The target is a DUF4840 domain-containing protein from Bacteroidales.

Target sequence: MKTKNLFGILILFLSALSLTSCNKDEEGFSKEEIQQMLFDMKGTYHGTVQVDYYHGASITELQNAIAVSRDSLKFNMSLLPYVELISDEGLSERLREIGEVEVVAGYDFHQSDGRNINFGLRPKDVDVLGGYGAPSSIRIVFAQTFGGDAEVGNNFIMFNISPLELWVNGKKYEDFPRLVYHFRGNYE

Starting binder: SAEVEDTIEELYIFGKENIHVGKIVHNLFDGPGNIAKMEEEAKKLSKSTKKRLISLLRKLARALARQ

This is the structural model for those sequences.
Amino acid sequence: MKTKNLFGILILFLSALSLTSCNKDEEGFSKEEIQQMLFDMKGTYHGTVQVDYYHGASITELQNAIAVSRDSLKFNMSLLPYVELISDEGLSERLREIGEVEVVAGYDFHQSDGRNINFGLRPKDVDVLGGYGAPSSIRIVFAQTFGGDAEVGNNFIMFNISPLELWVNGKKYEDFPRLVYHFRGNYE
Amino acid sequence: SAEVEDTIEELYIFGKENIHVGKIVHNLFDGPGNIAKMEEEAKKLSKSTKKRLISLLRKLARALARQ
Repeated sequence: MKTKNLFGILILFLSALSLTSCNKDEEGFSKEEIQQMLFDMKGTYHGTVQVDYYHGASITELQNAIAVSRDSLKFNMSLLPYVELISDEGLSERLREIGEVEVVAGYDFHQSDGRNINFGLRPKDVDVLGGYGAPSSIRIVFAQTFGGDAEVGNNFIMFNISPLELWVNGKKYEDFPRLVYHFRGNYE
Repeated sequence: SAEVEDTIEELYIFGKENIHVGKIVHNLFDGPGNIAKMEEEAKKLSKSTKKRLISLLRKLARALARQ
């Protein structure tokens, strides 16, 4: 029962191609085209997130809600997949206590054919501050090489995010497990 | 799904047209999915061939994600 994670491999390959693709000769989209794409994508989508090991098997699948606003993609990202993987018990418990974080990402639009929109994502760092006598301050930094697709005719969105670095009280956590989150949802 | 199967077939046909695409498609579907080797082959593609490959791969990704 050696099931290859084809979807995961495909997403990682597409991400790797964006790192090696330096096609700077193509003109970008006009302001009007960008506004039309944002308008066409706008809404709240409901679906799931599949979480995989980087270069590996799927770990879990969770329910999620995704909101596309005028200028950005917003979604909640669960930290619970890390709880079982992080050996530092204090950090693991801190992540469990936080539970999930809101992530905000800007778009880099790549291609549109009027029905299907392909984009890169620029997820912003996430900060969760510690308080007086409270647990550690946490910062999550994301890979900037992932993106997604929106099918306007199907009211469908999919996108991928990979947390790259975890910082604990300003110090980078060296053994941070590498995971990939595959979001998908439908507008209803 | 029929869409997934159809898109995989399109990729195999494309692989018959271009040896580097063929090596990528084989590694992806019939092989281990070695990202570094597939990337190495992709570097040998023209810009237009690479663009067509990426378009088909994204079509596949959408079909798989929709289930």

All structures and binding effects here, however plausible, are computed rather than measured.

## Design 1: F29L and D30A

In helix 2, the binder's Phe29 rests on target Leu6 and makes a backbone hydrogen bond to target Lys4, which Asp30 only grazes. With F29L and D30A, predicted binding improves, and this design becomes the parent. Leu29 and Ala30 keep those contacts, while binder Leu28 now reaches target Leu10. The smaller side chains may let the helix settle closer, though neither swap can be credited alone.

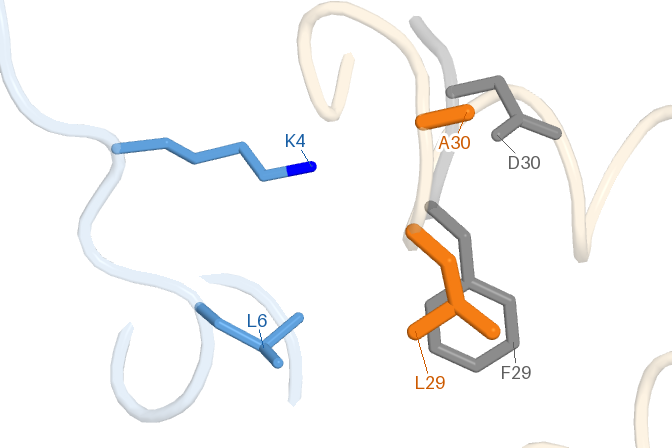
F29L and D30A beside target Lys4 and Leu6, with old side chains gray, new ones orange and target residues blue. The close-ups each come from a single predicted structure, whose polar contacts are dashed; the text counts only contacts that most of the models share.

## Design 2: R62K and A65V

In helix 4, Arg62 lies against target Asn116, Asp149 and Met158 and forms a salt bridge with Glu151; Ala65 touches target Phe7 and Met158. Carrying both swaps, the binder is predicted to bind worse than the parent. Lys62 keeps the bridge and hydrogen-bonds to Asn116 but leaves Asp149. Val65 adds target Phe156 and Arg184, while binder Arg66 stops packing on Glu151 and Phe156. The branched valine may crowd its neighbor away.

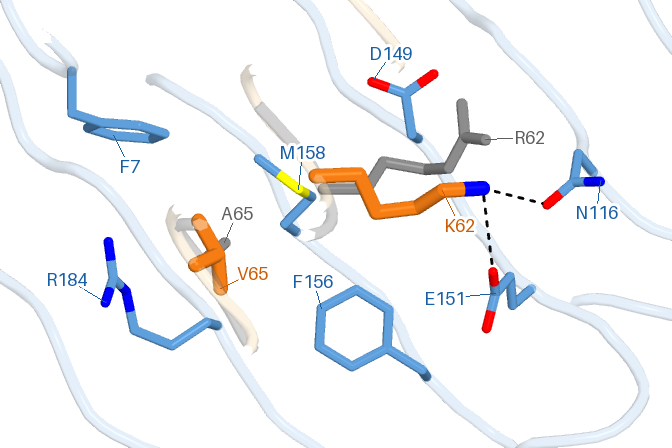
R62K and A65V with target Phe7, Asn116, Asp149, Glu151, Phe156, Met158 and Arg184.

## Design 3: R58V and A61K

Also in helix 4, Arg58 meets target Leu14 and Asn118 and pairs with Asp149, while Ala61 sits on target Leu10. The two swaps compromise predicted affinity. Val58 retains only Leu14. Lys61 takes over the Asp149 salt bridge and stretches across target Phe7, Ile11, Leu14 and Met158, but binder Arg62 loses Glu151 and Met158. Relocating the positive charge seems to disturb the neighboring ion pair.

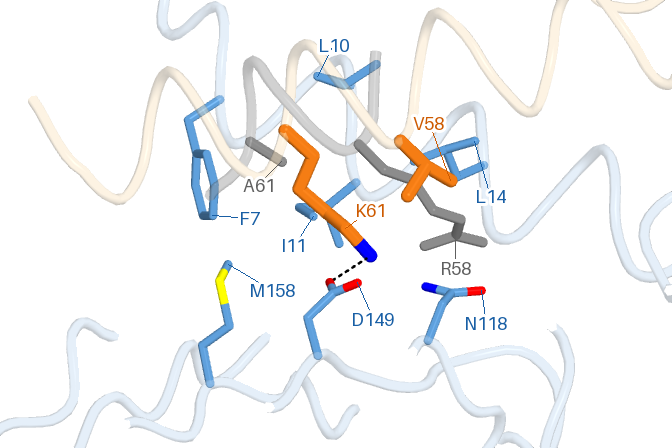
R58V and A61K with target Phe7, Leu10, Ile11, Leu14, Asn118, Asp149 and Met158.

## Design 4: L29M and A61E

Binder Leu29 contacts target Lys4 and Leu6, and Ala61 contacts target Leu10. The computed verdict on this pair is strongly destabilizing for binding. The binder shifts, Met29 loses the Lys4 hydrogen bond, and Glu61 lies among target Phe7, Leu10, Ile11 and Leu14. Binder Arg58 also loses its bridge to Asp149. Burying a carboxylate among nonpolar side chains is probably costly, although the methionine may contribute.

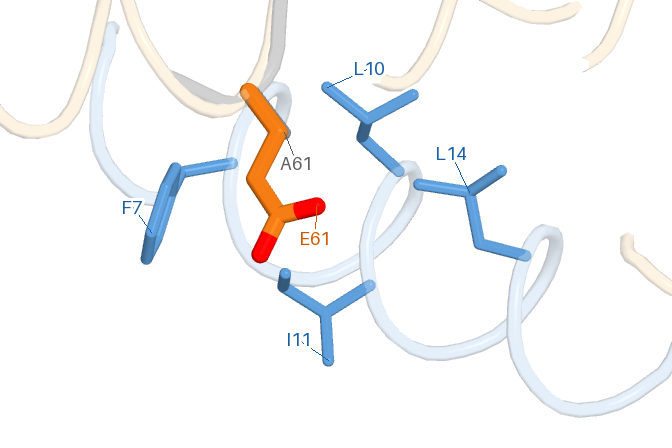
A61E with target Phe7, Leu10, Ile11 and Leu14, the old binder laid onto the new pose.

## Design 5: L29M and L57Q

The swap at Leu29, beside target Lys4 and Leu6, now accompanies one at Leu57, which nestles among target Leu10, Phe13 and Leu14 from helix 4. With L29M and L57Q, predicted binding suffers badly. The model cannot place the binder reliably, leaving no new contacts to read. A polar amide would plausibly fit poorly among those hydrophobic residues, but L29M has now appeared in two sharp declines and is also suspect.

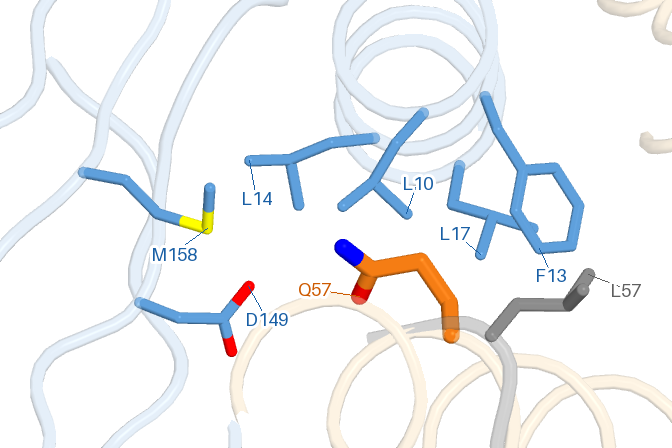
L57Q with target Leu10, Phe13, Leu14, Leu17, Asp149 and Met158.

## Design 6: A30E and E39Q

Binder Ala30 brushes target Lys4, and Glu39 in helix 3 leans on target Phe13 and Ala16. Carrying these swaps, the binder is expected to bind much like the parent, which stays in place. Glu30 still only skims Lys4, and Gln39 keeps both partners, though binder Lys50 loses a hydrogen bond to target Thr20. Charge appears to matter little at either position.

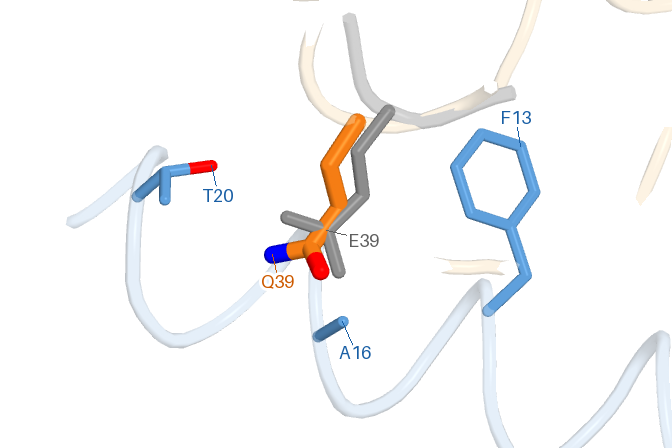
E39Q with target Phe13, Ala16 and Thr20.

## Design 7: P32G and E39Y

Pro32, in the loop after helix 2, lightly touches target Lys4 and Ile9; Glu39 lies on target Phe13 and Ala16. Together the swaps severely compromise predicted affinity. Gly32 only grazes Ile9, and Tyr39 trades Phe13 for Thr20. Binder Leu28, Leu29 and Gly31 all lose their backbone hydrogen bonds to Lys4. Flexible glycine may loosen a turn that proline held in shape, or the bulky tyrosine may displace helix 3.

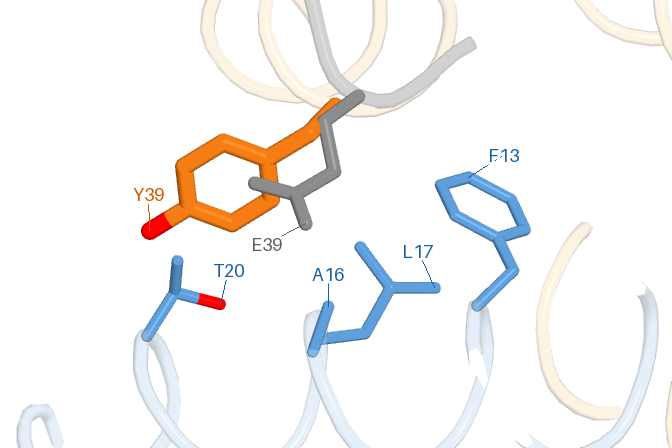
E39Y with target Phe13, Ala16, Leu17 and Thr20.

## Design 8: M38Y and K50F

Met38 in helix 3 presses on target Phe13, and Lys50 in helix 4 hydrogen-bonds to target Thr20. The modelled verdict is destabilizing for binding. Tyr38 stays on Phe13, and Phe50 exchanges the hydrogen bond for contact with target Leu17. Binder Leu28 slips off Leu6, and Glu39 off Phe13. The added rings may disturb the surrounding fit.

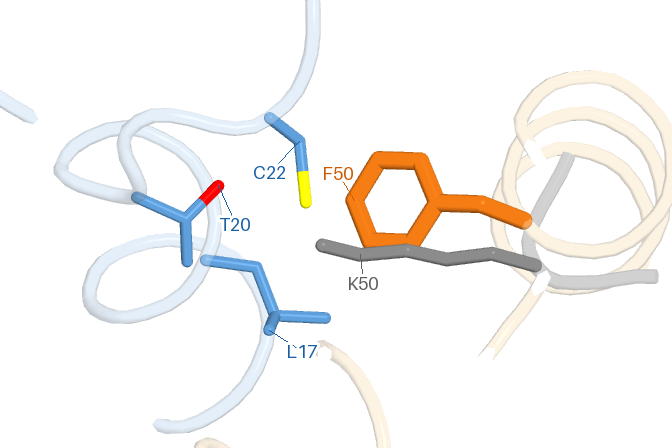
K50F with target Leu17, Thr20 and Cys22.

## Design 9: I19T and L53F

Neither Ile19 in helix 2 nor Leu53 in helix 4 touches the target consistently. With I19T and L53F, predicted binding improves, and this design becomes the parent. Thr19 remains out of contact, while Phe53 reaches target Phe13. The larger ring plausibly fills a gap and adds aromatic packing, although an indirect effect of Thr19 cannot be excluded.

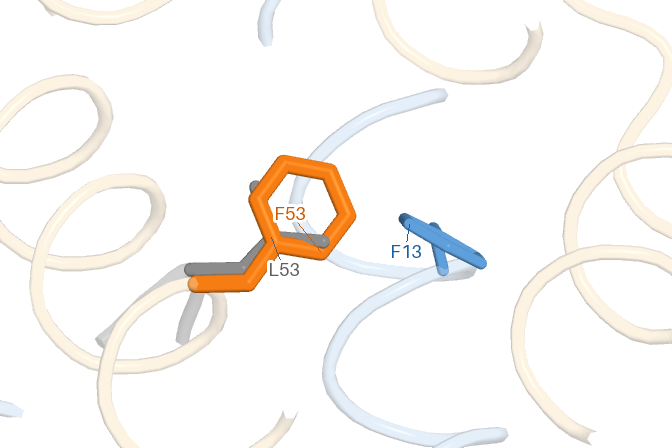
L53F with target Phe13.

## Design 10: P32N and A42T

Binder Pro32 skims target Lys4 and Ile9, and Ala42 in helix 3 sits against target Phe13. Carrying both swaps, the binder is predicted to bind worse than the parent. Asn32 keeps only a faint touch on Ile9, and Thr42 contacts target Leu17 instead of Phe13. Threonine may be too bulky or polar here, and the loop may again miss proline's rigidity.

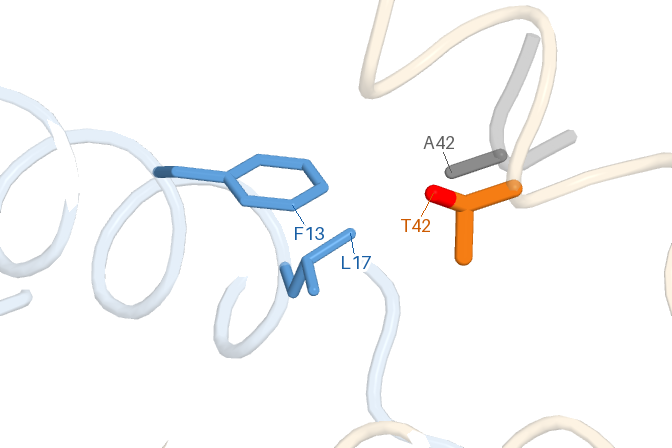
A42T with target Phe13 and Leu17.

## Design 11: I24E and L28F

In helix 2, Ile24 touches target Phe13, while Leu28 covers target Leu6 and Leu10 and makes a backbone hydrogen bond to Lys4. These swaps sharply reduce predicted affinity. Glu24 leaves the interface. Phe28 adds target Ile9, but positions 28, 29 and 31 lose their bonds to Lys4. A new salt bridge from binder Lys51 to target Glu27 does not compensate. Glutamate likely suits Phe13 poorly, and the larger ring may pry helix 2 away.

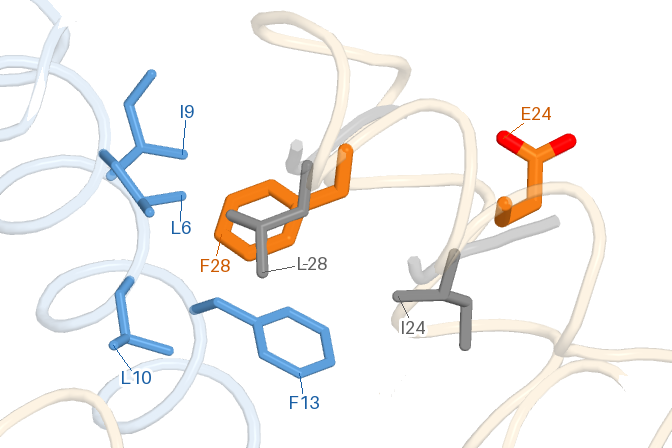
I24E and L28F with target Leu6, Ile9, Leu10 and Phe13.

## Design 12: L29F and A65L

Binder Leu29 meets target Lys4 and Leu6, while Ala65 tucks against target Phe7, Phe156 and Met158. The computed verdict is strongly destabilizing for binding. The restored Phe29 keeps its contacts, but binder Leu28 loses Leu10, reversing the gain in design 1. Leu65 gives up Phe156 for packing and a backbone hydrogen bond with target Arg184. As with Val65, binder Arg66 stops packing on Glu151 and Phe156, suggesting that position 65 has little spare room.

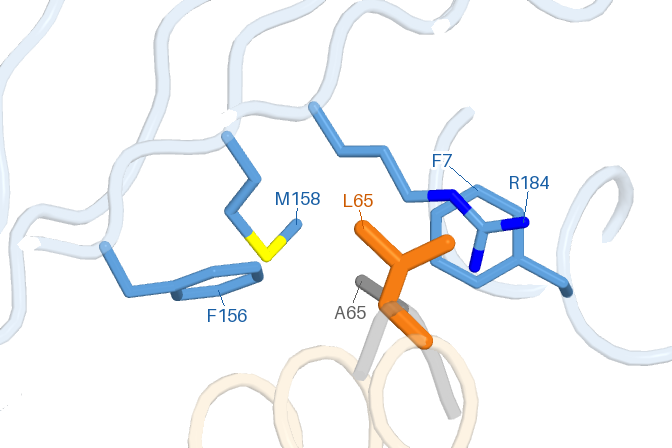
A65L with target Phe7, Phe156, Met158 and Arg184.

## Design 13: P32K and R62N

Binder Pro32 borders target Lys4 and Ile9; Arg62 spans target Asn116, Asp149 and Met158 and pairs with Glu151. With P32K and R62N, predicted binding suffers heavily. Neither new residue holds a contact. The binder moves, losing its backbone bonds to Lys4, and its Glu5 meets target Tyr54 and His55. Short, neutral asparagine cannot replace the salt bridge, so the two swaps may release separate anchors at once.

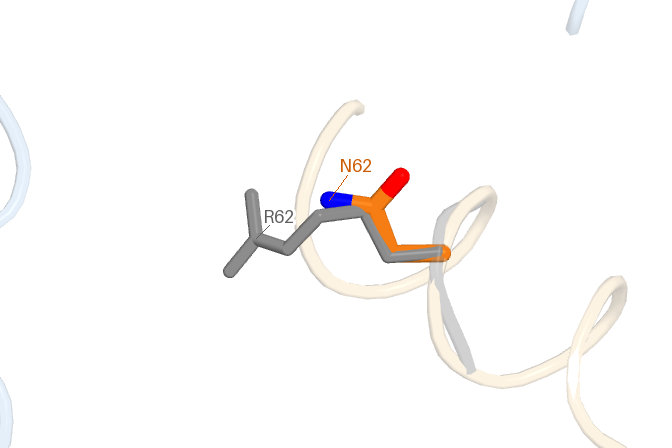
R62N, with the old binder laid onto the new pose and no target residue near enough to draw.

## Design 14: A36E and L57Q

Ala36 in helix 3 has no lasting target contact, whereas Leu57 sits among target Leu10, Phe13 and Leu14. Carrying these swaps, the binder is predicted to bind far worse than the parent. Again no dependable binding arrangement emerges. Seeing this with two different companion swaps points toward L57Q, and toward a need for nonpolar packing at position 57.

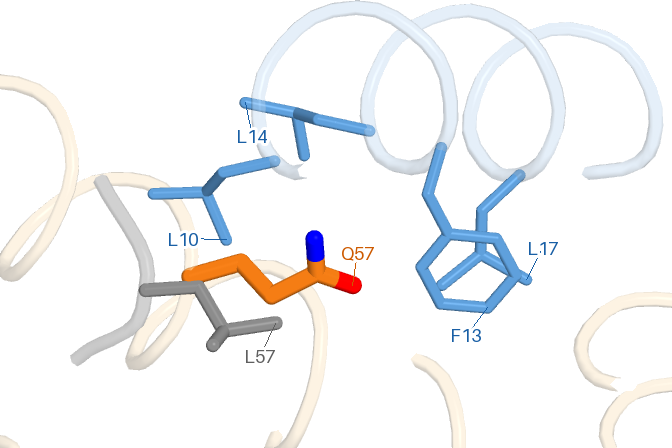
L57Q with target Leu10, Phe13, Leu14 and Leu17.

## Design 15: R62K and R66K

Both binder arginines form salt bridges with target Glu151. Arg62 also touches target Asn116, Asp149 and Met158, and Arg66 touches Phe156. The lysine swaps compromise predicted affinity. Both bridges survive, and Lys62 hydrogen-bonds to Asn116, so the contacts explain little. Arginine's broad, flat guanidinium group may fit this surface better than lysine's compact amine.

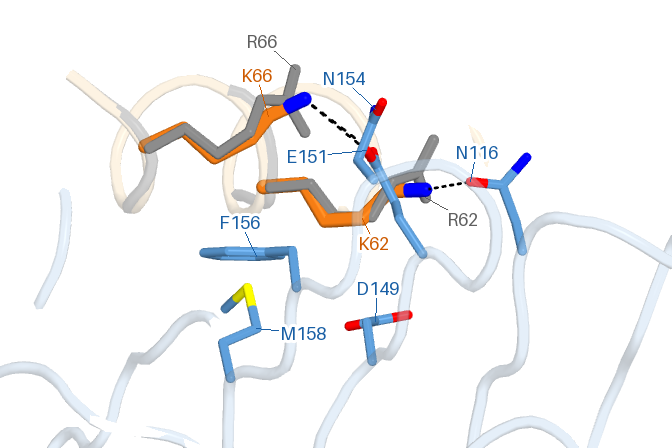
R62K and R66K with target Asn116, Asp149, Glu151, Asn154, Phe156 and Met158.

## The resulting binder

Design 9 is the best overall, carrying I19T, F29L, D30A and L53F. It is predicted to bind far better than the starting binder, with a confidently modelled interface.

Final sequence: SAEVEDTIEELYIFGKENTHVGKIVHNLLAGPGNIAKMEEEAKKLSKSTKKRFISLLRKLARALARQ

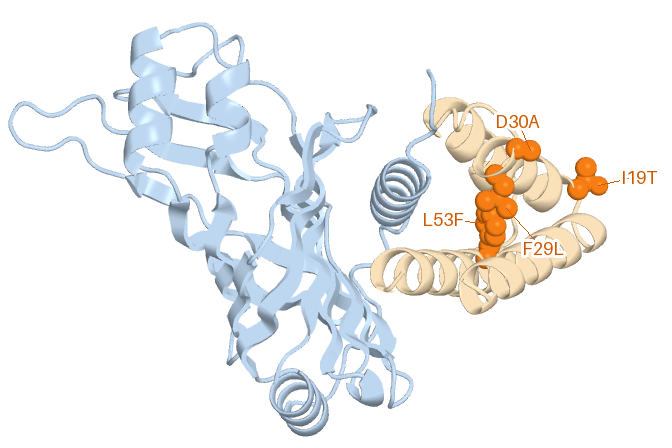
The whole final complex, with the target pale blue, the binder pale orange and side chains that differ from the start as orange spheres.

## What this target wants

The predictions favor nonpolar cover for the target's helical stretch from Leu6 to Leu17. Binder Leu57 appears central, supported by Leu28, Leu29, Ile54, Leu60 and Leu64, while Ile24, Ile35, Met38, Ala42 and Phe53 gather around target Phe13. Small alanines are favored at 61 and 65, where every design with a larger residue is predicted to bind worse.

The models also favor arginines at binder positions 58, 62 and 66, facing Asp149 and Glu151 on the target's strands. Elsewhere, they favor preserving the backbone hydrogen bonds from binder residues 28, 29 and 31 to target Lys4, along with the nearby Pro32. Position 30 seems tolerant, and 39 accepts glutamate or glutamine.

Because the swaps come in pairs, these single-position preferences remain inferences. The predictions argue against polar or charged residues at 24, 57 and 61, against lysine standing in for arginine at 62, and against extra bulk where packing is already close. The most promising place for a larger side chain appears to be an unfilled gap, like the one between binder position 53 and target Phe13.